# Side-chain replacements in a minibinder against a Bacillales single-stranded DNA-binding protein

The target was a single-stranded DNA-binding protein from Bacillales.

Target sequence: MRFERILSHRCTIILTGQKIGETEYGKPIYGELPIENVPCRADQIRRKASVDQYGVDFIIENILFVGPDQQIPSDAKIKHIQDLQGNVVLEGVYSPQNVKPVYSKVRLHHYEITLQKESDSDGKKES

Starting binder sequence: QEEEDLEDYLFLFAYMVKKRFKAFVYVNGLSDSVFIKFIKKIDYLVENGDKKETIKLLEYLLSQ

Modelled complex:
């Protein structure tokens, strides 16, 4: 019960470059494969971006924690980062900028994923 | 089992708190010794404290 509260968020991981079919000539068709309702925990950390004579500039670093068995390829997309009620926690589409394994004394415990927000690219397609 | 779930909860929350505090120390220009002392306190509580009470403390720190 308490461990489920740690992973109190859900997201959609989109795998890219997946074989999703074939042409009538047997040539593979590649596309995206969504994995929905992935347990995760999102967090935001304020960091210094620069220090100059006017003070310190800050940026917000978006981080996603997932379990040790969750595959996150470097070319994946991550979206619909929500709480269990469906409220948005992090808006937009993200890509993994860095996937850091975090170990306990005895095993791989989780992955820490630094997220980079994609600018305006998701869903902008000719209709 | 519940005890194993508490251990995982404790590990993740302690990791998150330490990462946030590292950023806080850096943002405020505090010394590395302040960070090290804090880490030692968190590690002590994780290893020796009451697990449920330590989790409550870590949740509080994460809400700040």
């Amino acid at each position: 019960m308490r461990f489920e509260r740690i992973l109190s968020h859900r997201c959609t991981i989109i795998l890219t470059g997946q074989k999703i079919g074939e042409t009538e000539y047997g040539k593979p068709i590649y596309g995206e494969l969504p994995i929905e309702n992935v347990p995760c925990r999102a967090d935001q950390i304020r960091r210094k971006a620069s220090v100059d004579q006017y003070g310190v500039d800050f940026i917000i670093e978006n981080i996603l924690f997932v379990g040790p068995d969750q595959q996150i390829p470097s070319d994946a997309k991550i979206k619909h980062i929500q709480d269990l009620q469906g409220n948005v926690v992090l808006e937009g589409v993200y890509s993994p900028q860095n996937v850091k394994p975090v170990y306990s004394k005895v095993r791989l415990h989780h992955y820490e994923i630094t997220l980079q927000k994609e600018s305006d690219s998701d869903g902008k397609k000719e209709s | 089992q519940e005890e194993e779930d508490l251990e995982d909860y404790l590990f993740l929350f302690a990791y998150m708190v330490k990462k946030r505090f590292k950023a806080f120390v850096y943002v405020n220009g505090l010394s590395d010794s302040v960070f090290i002392k804090f880490i030692k306190k968190i590690d002590y509580l994780v290893e020796n404290g009451d697990k449920k009470e330590t989790i409550k403390l870590l949740e509080y720190l994460l809400s700040q």

All structures and changes in binding were predicted by computation, and none was confirmed experimentally.

## Round 1: D8T

Threonine replaced D8 in the binder's first helix, which lay against target F3 and H109, hydrogen-bonded to H109 and formed a salt bridge with R107. For the D8T variant, predicted affinity declined, and the starting design remained the parent. No reliable bound structure emerged, but a neutral threonine would presumably have forfeited the salt bridge.

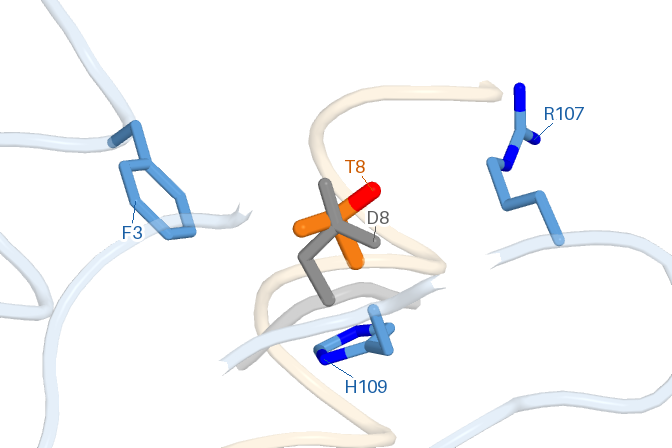
D8T is shown with the old side chain in gray, the new one in orange and target F3, R107 and H109 in blue. Here and below, any dashes link polar atoms that lie close in one sampled model; the text counts only contacts that most of the models share.

## Round 2: F11E

Glutamate replaced binder F11, whose ring rested on target V102, Y103, S104, H109 and H110. According to the prediction, the variant bound worse than the parent, and it was set aside. Its placement was uncertain, although burying a carboxylate where an aromatic ring had been was probably costly.

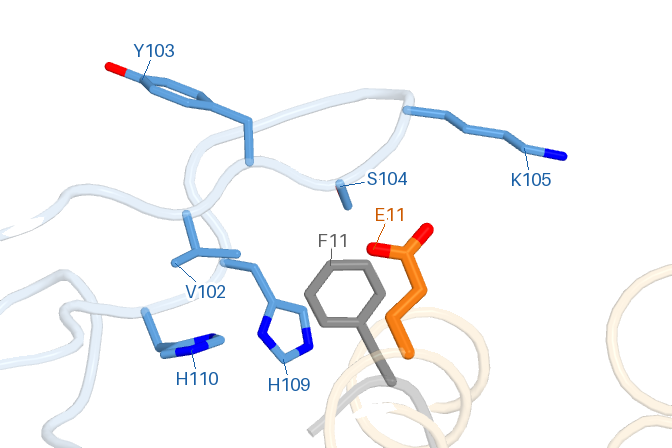
F11E is shown with target V102, Y103, S104, K105, H109 and H110.

## Round 3: D5E

Binder D5, early in the first helix and without lasting target contact, was lengthened to glutamate. The model indicated that D5E strengthened the interface, and the variant became the parent. E5 formed a salt bridge with target R5 and leaned on I6. Binder D8 also gained packing and a salt bridge with target R2, while binder Y9 gained a hydrogen bond to the backbone of target R5. The extra methylene probably brought the acid within reach of this basic helix.

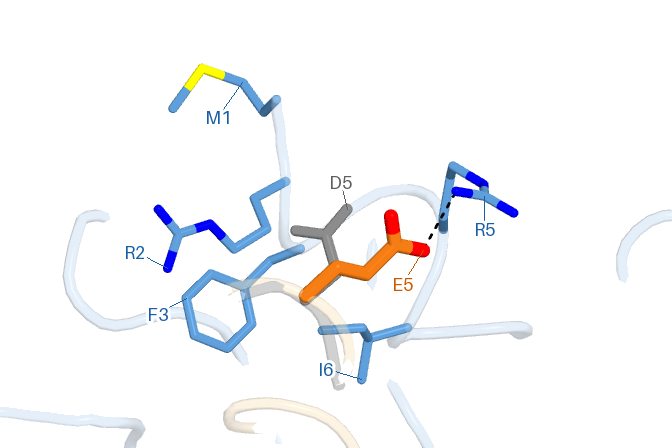
D5E is shown with target M1, R2, F3, R5 and I6.

## Round 4: D8L

Leucine replaced binder D8, which now touched target R2 and I6, paired with the charge of R2 and hydrogen-bonded to H109. With D8L introduced, computed affinity fell sharply, and D8 was kept. The complex could not be modelled reliably. Together with D8T, the result suggested that this position needed the polar interactions of a carboxylate.

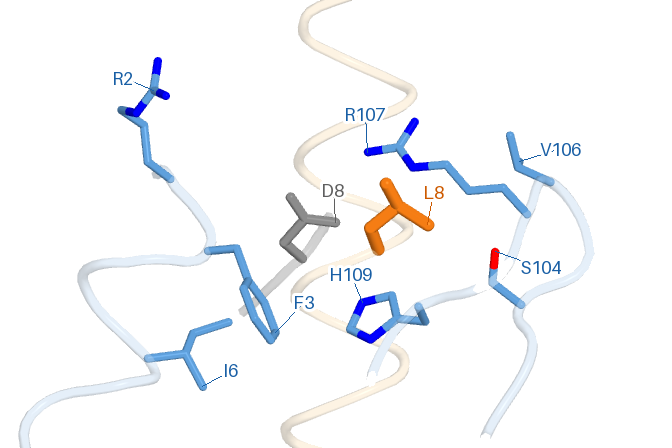
D8L is shown with target R2, F3, I6, S104, V106, R107 and H109.

## Round 5: L62E

L62, in the binder's third helix, only grazed target R41 and was changed to glutamate. With L62E, the binder appeared in the prediction to bind far less tightly, so the parent stood. No dependable pose was obtained, and so slight a contact did not explain the loss. The leucine may have supported the binder's own fold.

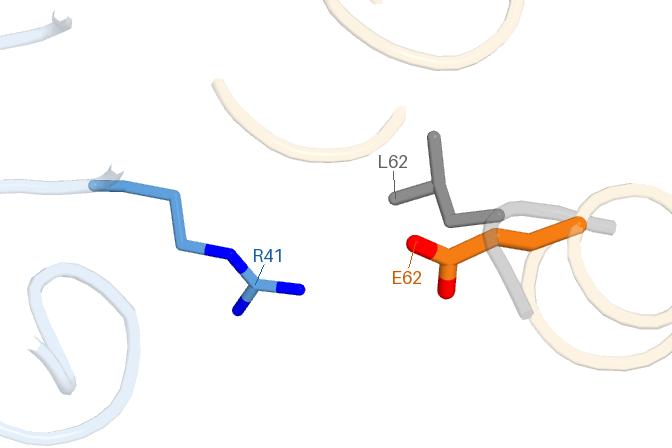
L62E is shown with target R41.

## Round 6: M16S

Serine replaced M16, which extended from the binder's first helix across target R41, D43 and F65. For this variant, predicted affinity declined steeply, and methionine was retained. The new contacts could not be established, but serine was probably too small and polar to cover the target's phenyl ring and the neighbouring side chains.

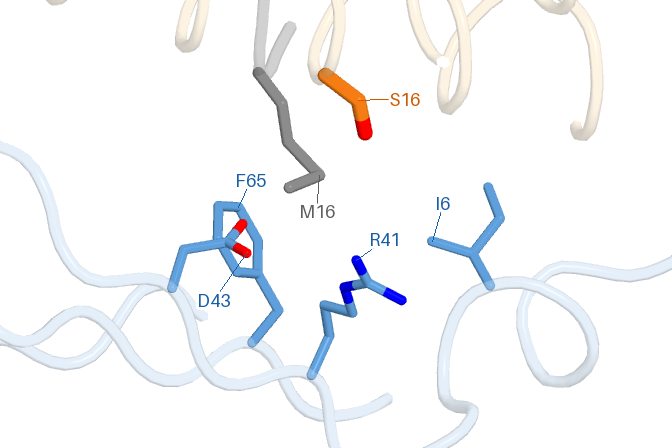
M16S is shown with target I6, R41, D43 and F65.

## Round 7: M16L

The same methionine, still resting on target R41, D43 and F65, was changed to leucine. According to the prediction, M16L bound far worse than the parent and was dropped. It gave no trustworthy pose. Since both a polar and a nonpolar replacement fared badly, the site seemed to depend on the length and flexibility of unbranched methionine.

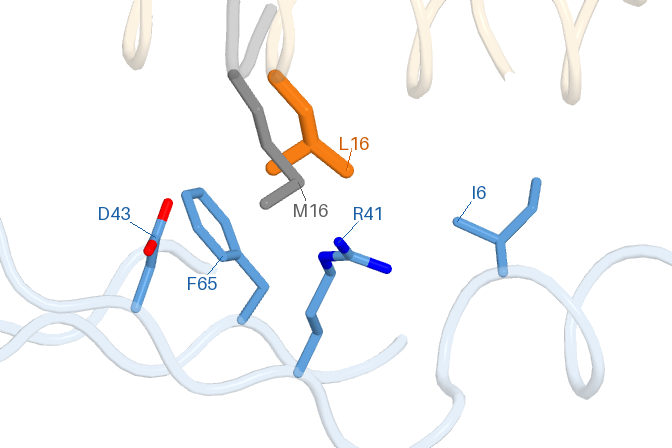
M16L is shown with target I6, R41, D43 and F65.

## Round 8: A23I

Isoleucine replaced A23, a first-helix binder residue that brushed target I45 and R46. In the model, A23I greatly weakened the interface, and alanine stayed. The bound arrangement was unresolved. A bulky, β-branched side chain may not have fitted where the helix passed the target strand.

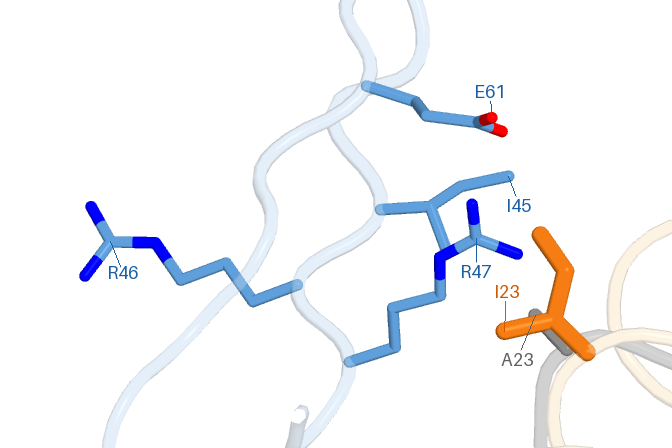
A23I is shown with target I45, R46, R47 and E61.

## Round 9: K19G

Glycine replaced binder K19, which lay along target I45, I63 and E112 and formed a salt bridge with E112. With K19G introduced, predicted affinity fell markedly, leaving the parent unchanged. Although no reliable complex was available, the likely causes were the loss of lysine's aliphatic stem and charge, and glycine's tendency to loosen a helix.

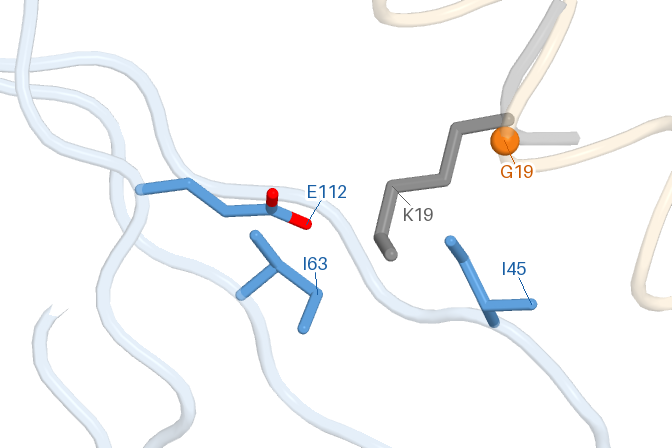
K19G is shown with target I45, I63 and E112.

## Round 10: Y9K

Lysine replaced binder Y9, which contacted target I6 and hydrogen-bonded to the backbone of target R5. With Y9K, the modelled binder appeared to bind far more tightly, and the replacement joined D5E in the parent. K9 still lay against I6, but the hydrogen bond was gone, and binder F13 no longer rested on target R41. These contacts did not explain the gain. One possibility was that lysine stabilized the acid-rich start of the binder's helix.

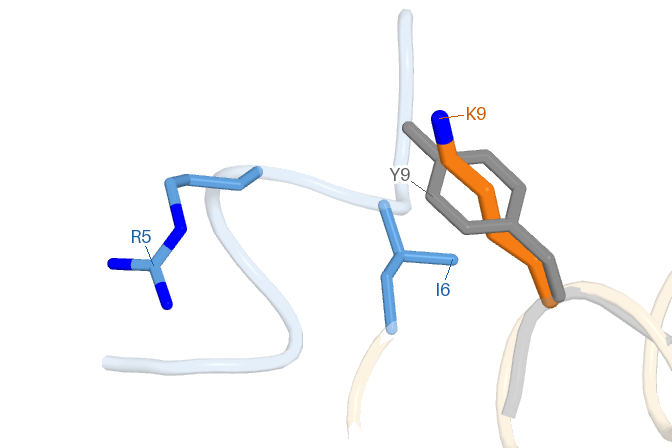
Y9K is shown with target R5 and I6.

## Round 11: I39K

I39, in the binder's second helix, had no persistent target contact and was changed to lysine. For the I39K variant, computed affinity declined severely, and the parent was retained. The variant could not be placed with confidence, and no lost contact of I39 accounted for the result.

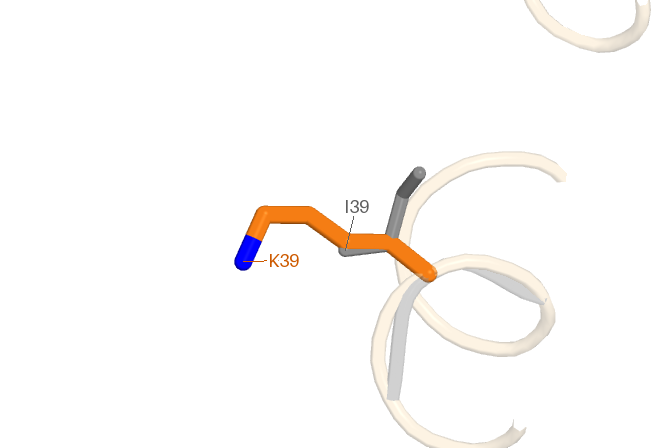
I39K is shown with the variant laid onto the parent's pose and no target residue close enough to be drawn.

## Round 12: F11A

Alanine replaced binder F11, which in this parent covered target V102, S104, H109 and H110. The prediction had F11A binding far worse than the parent, and it was not kept. A11 reached only target H109, although binder Y26 gained a backbone hydrogen bond to target K48. Read alongside F11E, this suggested that the patch needed a large nonpolar side chain to fill it.

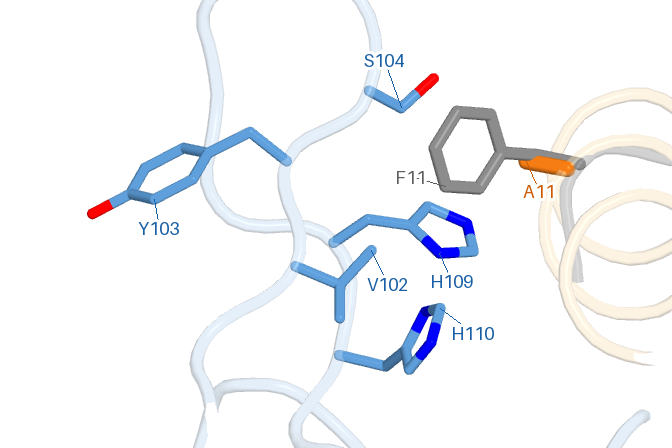
F11A is shown with target V102, Y103, S104, H109 and H110.

## Round 13: Y15K

Lysine replaced binder Y15, which sat against target F65, V102, H110 and E112 and hydrogen-bonded to E112. The model indicated a weaker interface, so tyrosine remained. K15 made only glancing contact with target V102, and binder D8 lost its packing against target F3. Lysine formed no salt bridge with E112 and apparently could not substitute for the ring's broad surface.

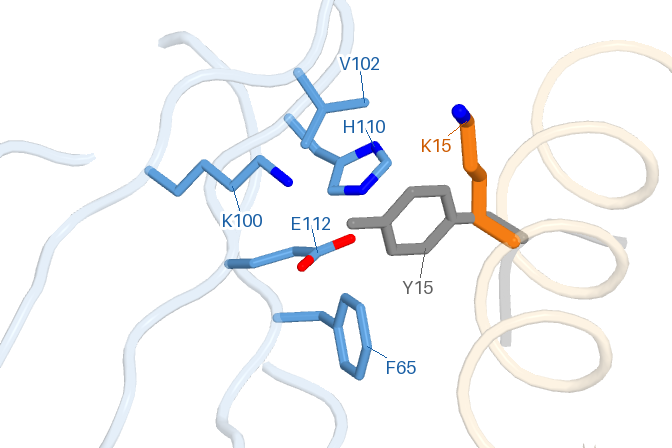
Y15K is shown with target F65, K100, V102, H110 and E112.

## Round 14: L12F

Binder L12, which met target F65 and H110, was enlarged to phenylalanine. With L12F introduced, predicted affinity fell, and leucine was kept. F12 preserved those contacts and also reached target F3, I6, L7 and R41, while binder F11 picked up target Y103. Binder D8, however, lost its packing on target I6 and H109. The larger ring may have won its contacts at the expense of a neighbour's fit.

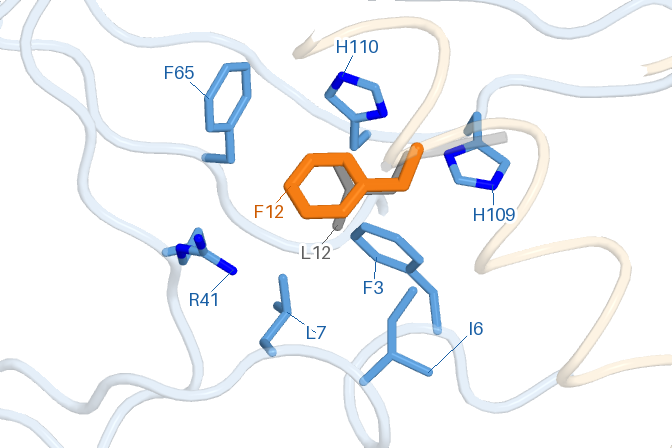
L12F is shown with target F3, I6, L7, R41, F65, H109 and H110.

## Round 15: Y26E

Glutamate replaced Y26, which lay late in the binder's first helix against target K48. With Y26E, the binder was predicted to bind more tightly, and this variant became the parent. E26 scarcely met K48 and formed no salt bridge, so direct contacts did not explain the gain. Longer-range attraction to the basic target stretch of R46, R47 and K48 was a plausible cause.

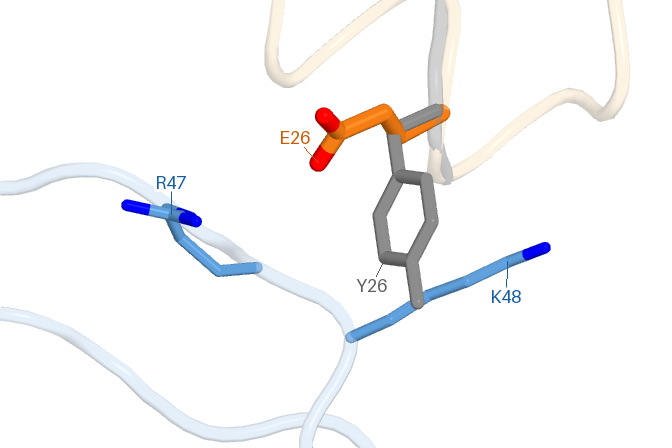
Y26E is shown with target R47 and K48.

## Round 16: I39K

Lysine again replaced binder I39, which also lacked persistent target contact in the parent carrying Y26E. For this variant, predicted affinity held roughly steady, and the replacement was not adopted. K39 did not engage the target either. The contrast with round 11 may have reflected the changed background or uncertainty in the prediction, and it argued against a strict need for isoleucine.

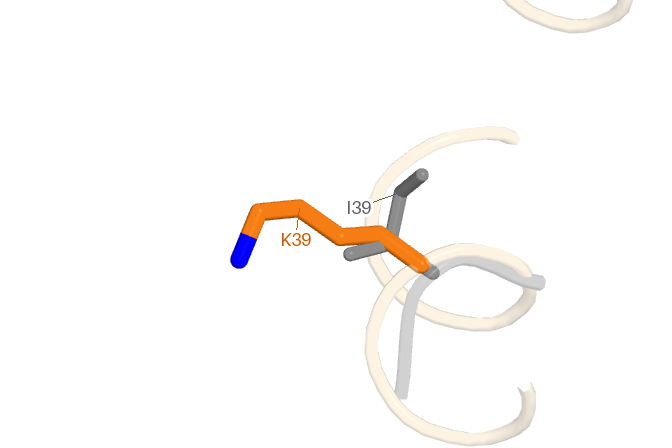
I39K is shown with no target residue close enough to be drawn.

## The design carrying D5E, Y9K and Y26E

The best design of the series combined D5E, Y9K and Y26E. It was predicted to bind far better than the starting design, and its interface was modelled with confidence.

Final binder sequence: QEEEELEDKLFLFAYMVKKRFKAFVEVNGLSDSVFIKFIKKIDYLVENGDKKETIKLLEYLLSQ

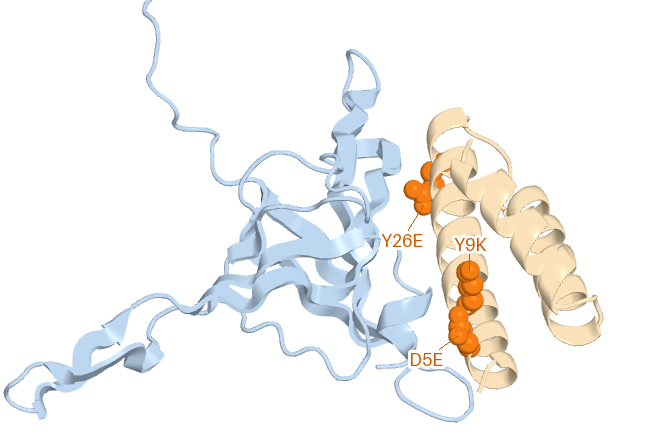
The whole final complex is shown with the target in pale blue, the binder in pale orange and the side chains changed by D5E, Y9K and Y26E as orange spheres.

## What the predictions favored against this target

The binder's first helix carried the interface. At its centre, the predictions favored aromatic rings at binder positions 11 and 15 over the target surface around V102 and H110, with the tyrosine hydrogen-bonding to target E112. Against target F65, they preferred a medium-sized leucine at binder position 12 and a flexible methionine at 16.

Complementary charges flanked this centre. Binder E4 and E5 paired with target R2 and R5, and binder D8 hydrogen-bonded to target H109. Further along, binder K19 and R20 paired with target E112 and D43, and binder V27 rested on target R47 and F58. Of these binder residues, E4, R20 and V27 were never varied. Lysine at binder position 9 and glutamate at 26 were each preferred to tyrosine, for reasons the contacts left open.

Within the binder, the predictions disfavored removing the charge at 8 or the side chain at 19, trading the rings at 11 and 15 for small or charged residues, shortening M16, and adding bulk at 12 or 23. Glutamate at 62 was also costly, although the leucine there hardly touched the target.